# Mutating a minibinder against a PilT domain-containing protein

The target was a PilT domain-containing protein from Alicyclobacillaceae, possibly a single domain of it: MKPIEKIVIDANALLSIVIGGQAARRIVLHPKAPDLYAAVQAYSEVEKYLPILAERKKLNEKLLWSVWNMLPVEILAPPTNGPAWENAWNCLHQRDLDDVPTLALALEHHWPIWSQDKDFEEARDLCHVYSTAELLRILDG

The starting design was a 63-residue minibinder: QRYISLKQIDNAIEAVPMVRKERDESENPDEKEELEDILQFAAKLIATYMEALRRERRRRRRR

Predicted starting complex, target first:
């Protein structure tokens, strides 16, 4: 099996790292961890939720920002036209417009997606989509 | 080739004393447990960053 070197992470998987998903954090810390990339739109979506998350968890918001700022995730601008954009748009815009940037980024670079969102099921014909459990199993070999 | 930067390392290192202080000052056992989990995550992430940085600096010096 070809190793996964680079992967696009969606907003829900990012949130799972922040709120203490044990499996998600194991992936980040794994010796074979892929380089993590996020569409700027998905990254910004998580930042909008951090104050709300702090309130629900009854934690200091500064603490959540500290965890967020240490994550090994690179932010990239997805394409806004061309084949990768058009394929992502046609695949997802009716069901989940917010996921289009993540899919477009993955298609542009030919990278897989790390996601917990079932809405990426339609994208499985276009690129590899891995759940946290699937990705961890692959890394553990 | 790695995207890890000195800023991410600095952020992780700066977070540890803040999280430790919050854990030590908390009177809520569930909150203390969550803060301890964050401390363990940060500590392991720092170790990973430092190893990656050492490898990158060795590669640059060989050029």
């Amino acid at each position: 099996m070809k190793p996964i070197e680079k992967i696009v992470i969606d907003a829900n998987a990012l949130l799972s790292i922040v709120i203490g998903g044990q499996a998600a954090r194991r992936i980040v810390l794994h010796p074979k961890a892929p380089d993590l990339y996020a569409a700027v739109q998905a990254y910004s979506e998580v930042e909008k939720y951090l104050p709300i998350l702090a309130e629900r968890k009854k934690l200091n918001e500064k603490l959540l920002w500290s965890v967020w700022n240490m994550l090994p995730v690179e932010i990239l601008a997805p394409p806004t036209n061309g084949p990768a954009w058009e394929n992502a748009w046609n695949c997802l815009h009716q069901r989940d417009l917010d996921d289009v940037p993540t899919l477009a980024l993955a298609l542009e670079h030919h990278w897989p997606i790390w996601s917990q969102d079932k809405d990426f099921e339609e994208a499985r014909d276009l690129c590899h989509v891995y759940s946290t459990a699937e990705l961890l199993r692959i890394l553990d070999g | 080739q790695r995207y890890i930067s000195l800023k991410q390392i600095d952020n992780a290192i700066e977070a540890v004393p803040m999280v430790r202080k919050e854990r030590d000052e908390s009177e809520n056992p569930d909150e203390k447990e969550e803060l301890e989990d964050i401390l363990q995550f940060a500590a392991k992430l720092i170790a990973t960053y430092m190893e990656a940085l050492r490898r990158e600096r060795r590669r640059r010096r060989r050029r």

The site was largely helical, offering the target's hydrophobic Ile17, Leu29, Leu63, Val67 and Met70, with polar Lys57, Asn60 and Ser66 nearby and a strand at Glu74. The binder faced it with two helices and an N-terminal loop.

However plausible, the structures and binding effects below were computed rather than measured. Each round mutated the baseline, the best binder so far, which was initially the starting design.

## Round 1

Threonine replaced Val19, phenylalanine Asp30 and alanine Glu34. Predicted outcome: no change in affinity, so the baseline stayed. In a shifted pose, Thr19 still lay against the target's Leu63 and also reached Asn60, while Phe30 found no stable partner. Ala34 gave up a salt bridge to target Lys57, which was perhaps dispensable or offset by new packing elsewhere.

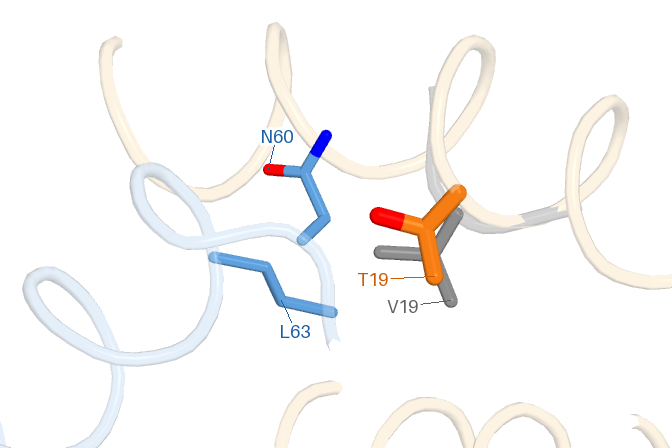
Threonine in place of Val19 by target Asn60 and Leu63, with the old binder laid onto the new pose (old side chain gray, new orange, target blue). Here and below, any dashes link polar atoms that lie close in one sampled model; the text goes by what most predictions agree on, which may be fewer bonds.

## Round 2

Isoleucine in place of Ala12, methionine in place of Phe41 and phenylalanine in place of Tyr49 were likely a large setback, and were dropped. The variant could not be placed reliably. On the second helix, Phe41 had covered a patch including the target's Ile17, Leu29, Val67 and Leu71, which flexible methionine may have filled poorly. Ala12 and Tyr49 had both contacted target Met70, so the cause stayed open.

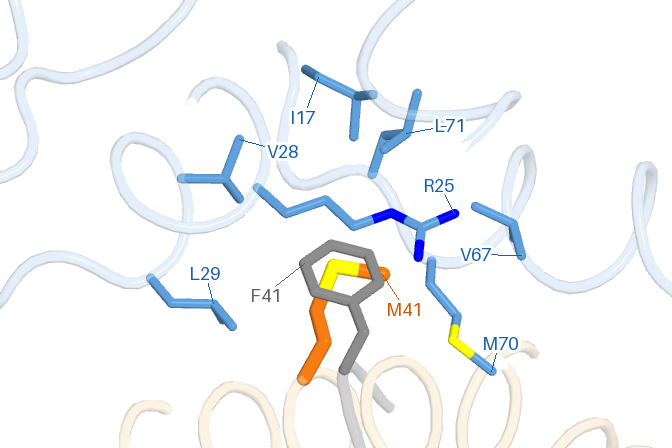
Methionine in place of Phe41 among target Ile17, Leu29, Val67 and Leu71.

## Round 3

Threonine in place of Ala15, phenylalanine in place of Glu34 and tryptophan in place of Lys44 were predicted to be affinity-reducing, and were discarded. No dependable pose emerged. Glu34 had paired with the target's Lys57 and Lys44 had rested on its Leu29; bulky rings may have crowded those positions.

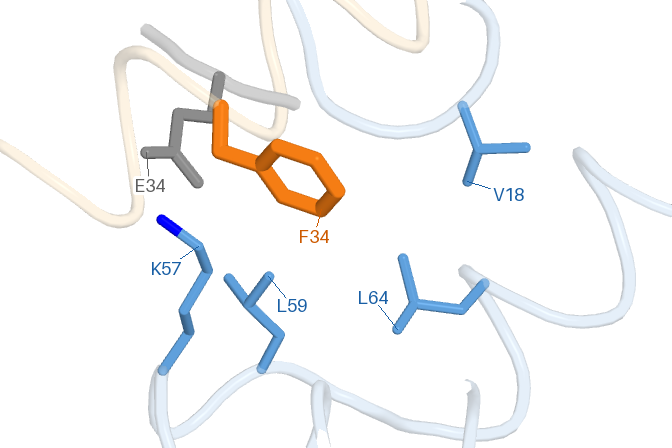
Phenylalanine in place of Glu34 near target Lys57, Leu59 and Leu64.

## Round 4

For isoleucine in place of Phe41 with phenylalanine in place of Tyr49, the computed binding call was a large loss. The baseline stood, and the variant's pose was uncertain. Isoleucine lacked the ring's broad face, while Phe49 lacked the hydroxyl that had hydrogen-bonded to the backbone of target Met70.

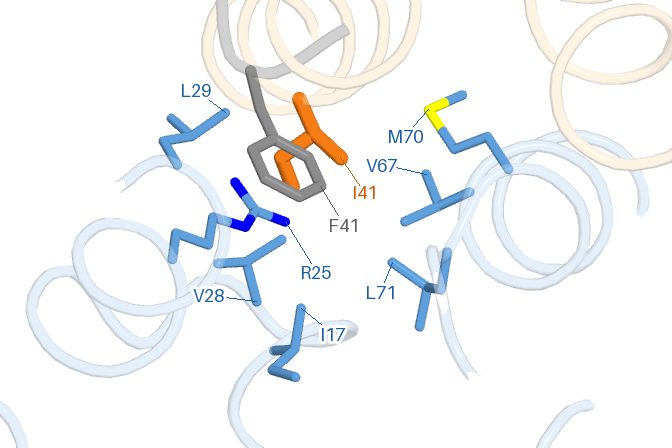
Isoleucine in place of Phe41, laid onto the earlier pose by target Ile17, Leu29 and Val67.

## Round 5

Histidine in place of Tyr3, glutamine in place of Asn11 and methionine in place of Tyr49 were predicted to leave the binder about as able to bind, and were not kept. Packing on the target's Val73 and Glu74 disappeared, as did hydrogen bonds to its Asn69 and Met70 backbones. That tolerance suggested Phe41 had mattered more than Tyr49 in rounds 2 and 4.

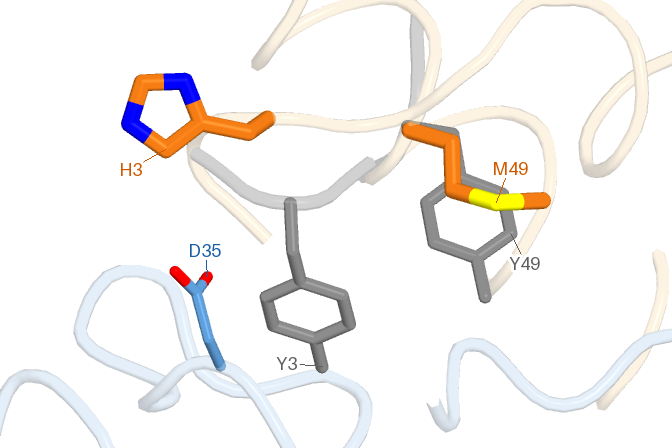
Histidine in place of Tyr3 and methionine in place of Tyr49, with target Asp35 and the old binder laid onto the new pose.

## Round 6

Aspartate replaced Met18, tryptophan Asp37 and valine Phe41. Predicted outcome: loss of affinity, so the baseline stayed. The binding mode was unresolved. Met18 had leaned on the target's Lys62 and Asp37 had only grazed its Arg25, but small valine plausibly left Phe41's patch underfilled.

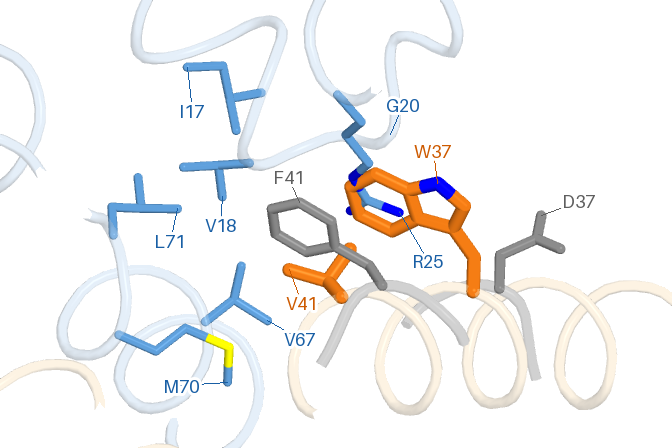
Valine in place of Phe41 and tryptophan in place of Asp37, laid onto the earlier pose near target Ile17, Arg25 and Val67.

## Round 7

Asparagine in place of Gln1 with phenylalanine in place of Tyr3 was likely a wash, and was not adopted. Position 1 still just brushed the target's Asp35. Phe3 lost the packing on target Val73 and Glu74, which again seemed expendable.

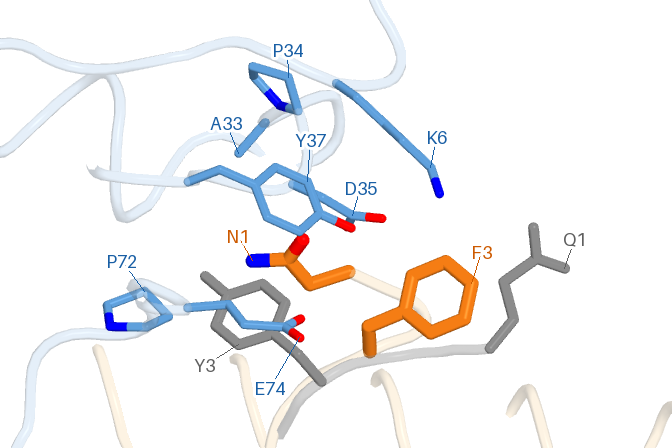
Phenylalanine in place of Tyr3 and asparagine in place of Gln1 near target Asp35, Pro72 and Glu74.

## Round 8

Asparagine in place of Ala15, leucine in place of Ile38 and glutamine in place of Tyr49 were predicted to be strongly affinity-enhancing, and became the baseline. Where alanine had hardly reached the target, Asn15 hydrogen-bonded to its Ser66 and packed on Lys62. Leu38 exchanged the target's Val67 for Leu59 and Leu64 while keeping Leu63, and Gln49 preserved the bond to the Met70 backbone.

The pose shifted, bringing binder Leu39 onto target Leu63 and breaking the hydrogen bonds of binder Gln8 and Asn11. Polar and hydrophobic fit may both have improved, but no mutation was tested alone.

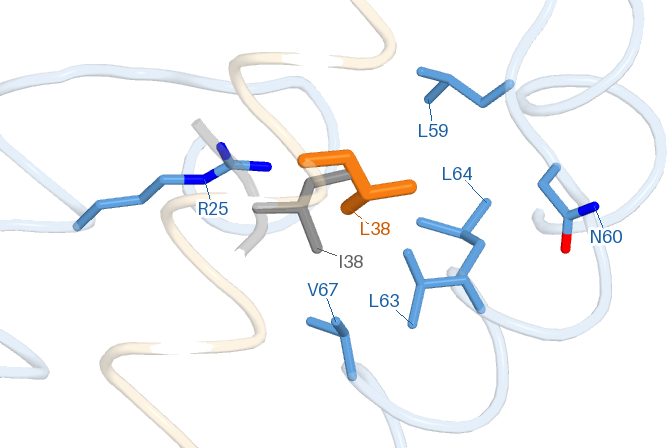
Leucine in place of Ile38 beside target Leu59, Leu63 and Leu64.

## Round 9

For threonine in place of Asn15, asparagine in place of Leu38 and isoleucine in place of Phe41, the computed call was a large loss, and the baseline held. No trustworthy pose was found. Asn38 would have put a polar amide among the target's leucines, probably compounding the removal of the ring and of Asn15, the partner of target Ser66.

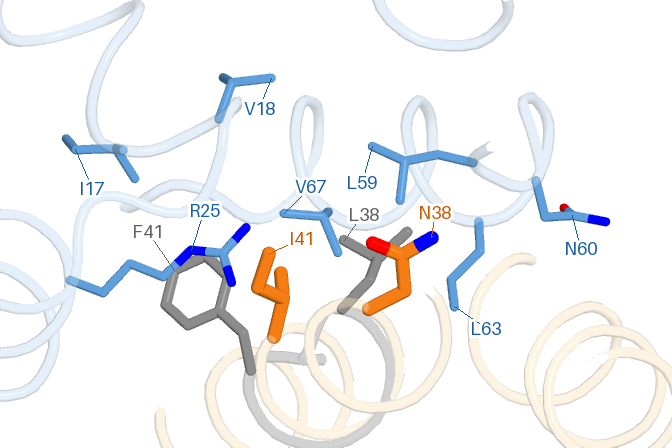
Isoleucine in place of Phe41 and asparagine in place of Leu38, laid onto the earlier pose by target Ile17, Leu63 and Val67.

## Round 10

Glutamate in place of Ile4, threonine in place of Leu39 and isoleucine in place of Leu45 were expected to leave the binder far less able to bind, and were rejected. Its placement was unclear. The original residues had packed on the target's Met70, Leu63 and Val67, nonpolar surfaces that probably suited charged or polar replacements poorly.

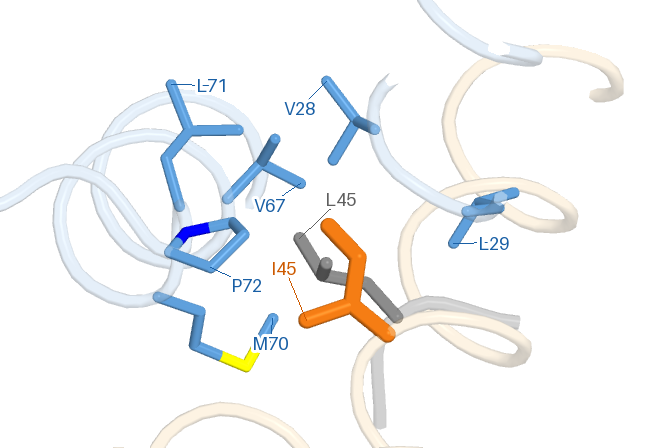
Isoleucine in place of Leu45 near target Val67 and Met70.

## Round 11

Aspartate replaced Asn15, phenylalanine Leu35 and lysine Phe41. Predicted outcome: a large loss of affinity, so the baseline stayed. Modelling settled on no firm pose. Leu35 had been marginal and Asn15 had bonded to target Ser66, but the likeliest cost was burying lysine's charge in Phe41's hydrophobic patch.

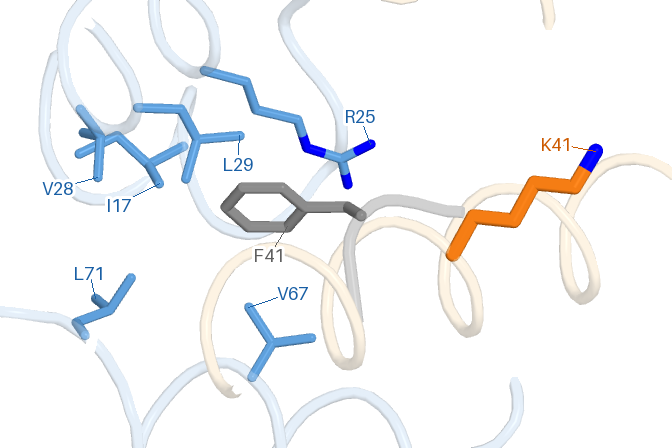
Lysine in place of Phe41 among target Ile17, Leu29, Val67 and Leu71.

## Round 12

Arginine in place of Val19, tyrosine in place of Asp37 and glutamine in place of Thr48 were likely a large setback, and were set aside. Gln48 gained a hydrogen bond to the target's Val28 backbone, and Tyr37 remained peripheral. However, Arg19 lost valine's packing on target Asn60 and Leu63, and the shifted binder lost its Asn15 bond to target Ser66. The long, charged arginine may have fitted badly where compact valine had sat.

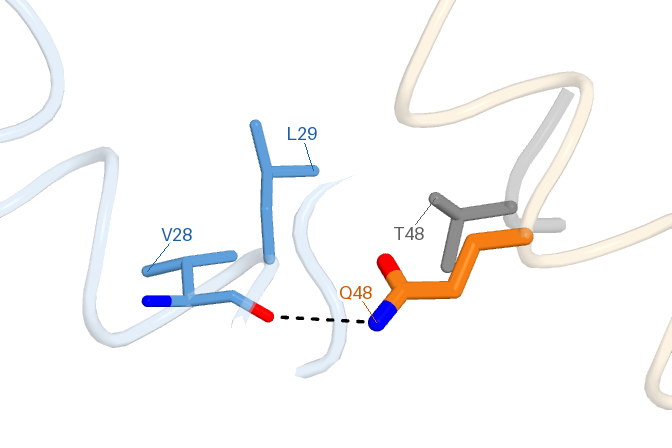
Glutamine in place of Thr48 beside target Val28 and Leu29.

## Round 13

Arginine in place of Gln1 with threonine in place of Asn11 was predicted to be affinity-neutral, leaving the baseline unchanged. Arg1 formed a salt bridge with the target's Asp35 and a backbone hydrogen bond to its Glu74, while position 11 still only skimmed target Ser66. Competition from water may have limited the value of bonds at the chain's tip.

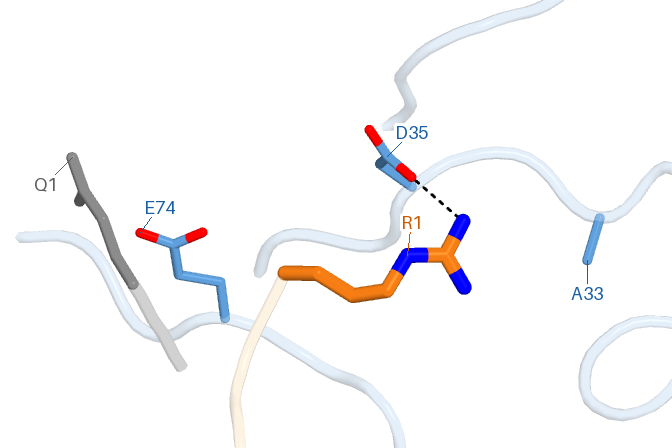
Arginine in place of Gln1 near target Asp35 and Glu74, with the old binder laid onto the new pose.

## Round 14

For valine in place of Leu38 with glutamine in place of Phe41, the computed call was a large loss, and neither was kept. The complex could not be modelled with confidence. Valine probably fell short of the target's Leu59 and Leu64, while glutamine brought polarity to its Ile17 and Val67.

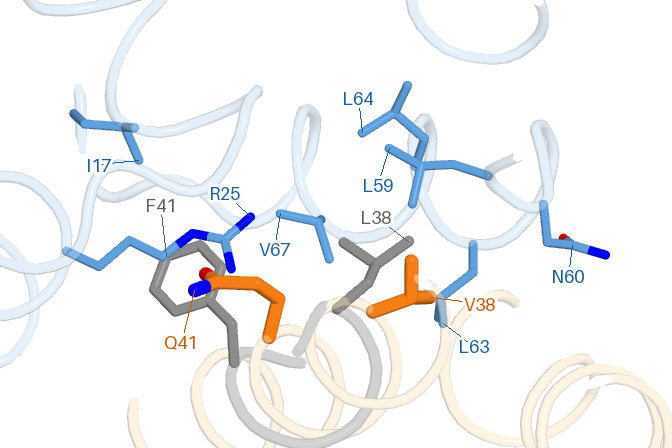
Glutamine in place of Phe41 and valine in place of Leu38, laid onto the earlier pose near target Ile17, Leu59 and Val67.

## Round 15

Asparagine in place of Arg2, valine in place of Asn11 and methionine in place of Glu22 were expected to leave the binder much less able to bind, and were dropped. Positions 2 and 11 had little target contact before or after. Met22 still touched the target's Asn60 but lost glutamate's hydrogen bond to it, a possible contributor.

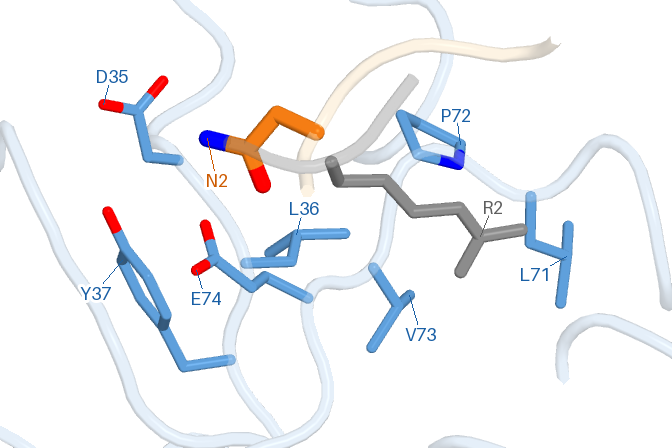
Asparagine in place of Arg2 near target Asp35, Val73 and Glu74.

## Round 16

Valine replaced Ile4 and asparagine Glu31. Predicted outcome: gain of affinity, making this the baseline. Val4 kept the packing on target Met70. Glu31 had merely rested against the target's Lys58, whereas Asn31 hydrogen-bonded to the backbones of Lys57 and Lys58, as a short amide readily can. Binder Arg2 also gained a hydrogen bond to target Tyr43, so the benefit could have come from either region.

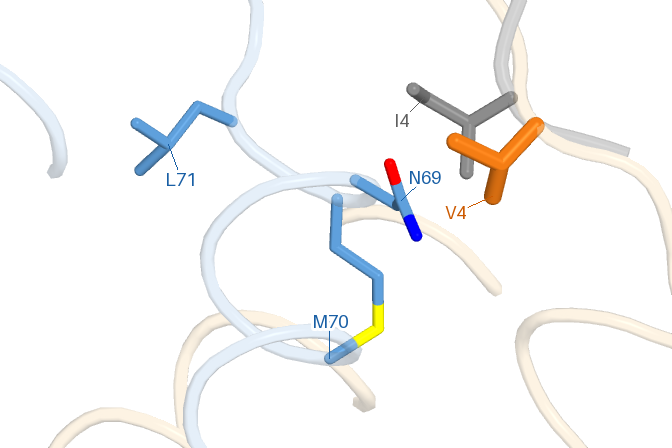
Valine in place of Ile4 beside target Met70.

## Round 17

Asparagine in place of Arg2 with threonine in place of Val19 was likely a large setback, and the baseline remained. No convincing pose resulted. Arg2 had hydrogen-bonded to the target's Tyr43 and Asn69 backbone and packed on its Val73. Since Thr19 had been tolerated in round 1, albeit in another design, suspicion fell on the short Asn2.

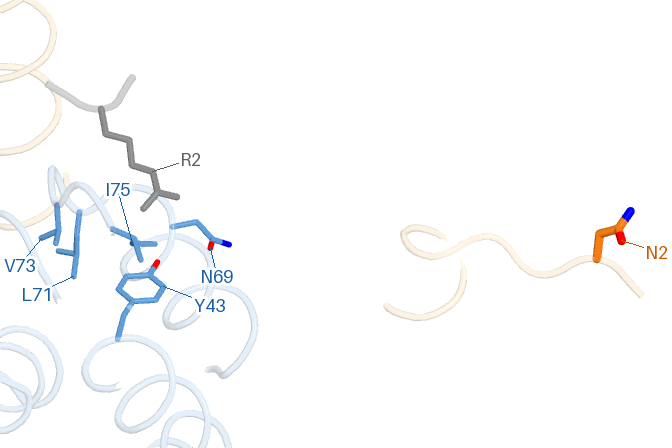
Asparagine in place of Arg2, laid onto the earlier pose near target Tyr43, Asn69 and Val73.

## Round 18

Asparagine in place of Arg2 with methionine in place of Glu22 was predicted to be strongly affinity-reducing, and was discarded. Asn2 lost arginine's hydrogen bonds and only grazed the target's Val73 and Glu74, while Met22 again lost the bond to target Asn60. The pair had also appeared in round 15, and their effects could not be separated.

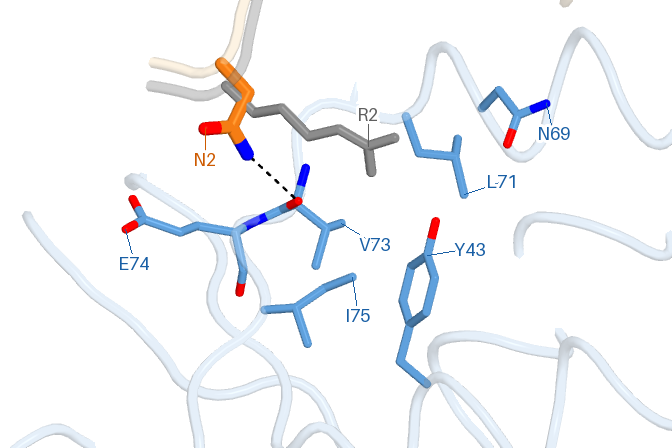
Asparagine in place of Arg2 near target Tyr43, Val73 and Glu74.

## Round 19

For tyrosine in place of Arg2, alanine in place of Glu34 and alanine in place of Arg59, the computed call was a gain, and all were kept. Tyr2 traded arginine's hydrogen bonds for packing along the target's Pro72, Val73 and Glu74, suggesting that a large side chain mattered more here than charge. Ala34 again gave up the salt bridge to target Lys57, and Asn31 lost its bond to that residue's backbone. Binder position 59 had no lasting contact in either form.

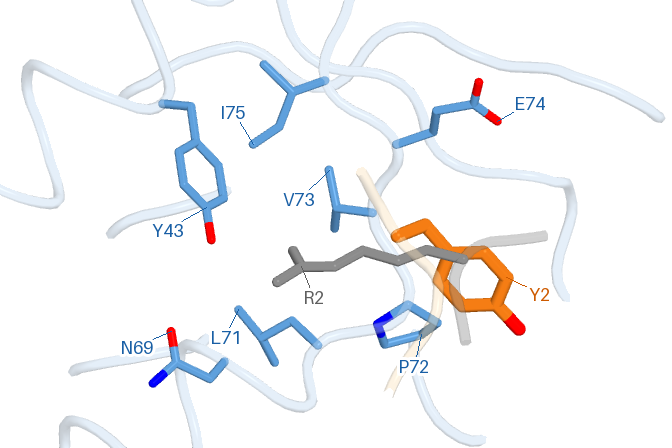
Tyrosine in place of Arg2 along target Pro72, Val73 and Glu74.

## What the predictions favored

The best design combined the mutations of rounds 8, 16 and 19, and was predicted to bind far better than the start, with a confidently modelled interface: QYYVSLKQIDNAIENVPMVRKERDESENPDNKEALEDLLQFAAKLIATQMEALRRERRARRRR

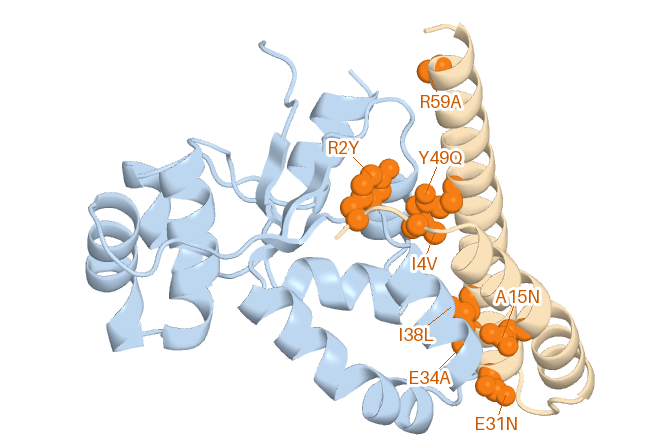
The final complex, with the target pale blue, the binder pale orange and side chains that differ from the start as orange spheres.

Mutations always came in groups, so preferences at single positions were inferences. The predictions favored a hydrophobic core, with the binder's Phe41 on target Ile17, Leu29, Val67 and Leu71. Every variant that replaced this ring fared worse. Around it, binder Val19, Leu38 and Leu39 covered target Leu63, while binder Val4, Ala12 and Leu45 covered target Met70.

At the rim, the favored design used polar side chains for hydrogen bonds: binder Asn15 to target Ser66, Glu22 to target Asn60, and Asn31 and Gln49 to the target's Lys58 and Met70 backbones. Position 2 did best with a large residue, arginine or tyrosine, whereas positions 1 and 3 tolerated change and the salt bridge from position 34 appeared dispensable.

The predictions argued against shrinking the core side chains, making them polar or charged, and placing arginine at position 19 or asparagine at position 2.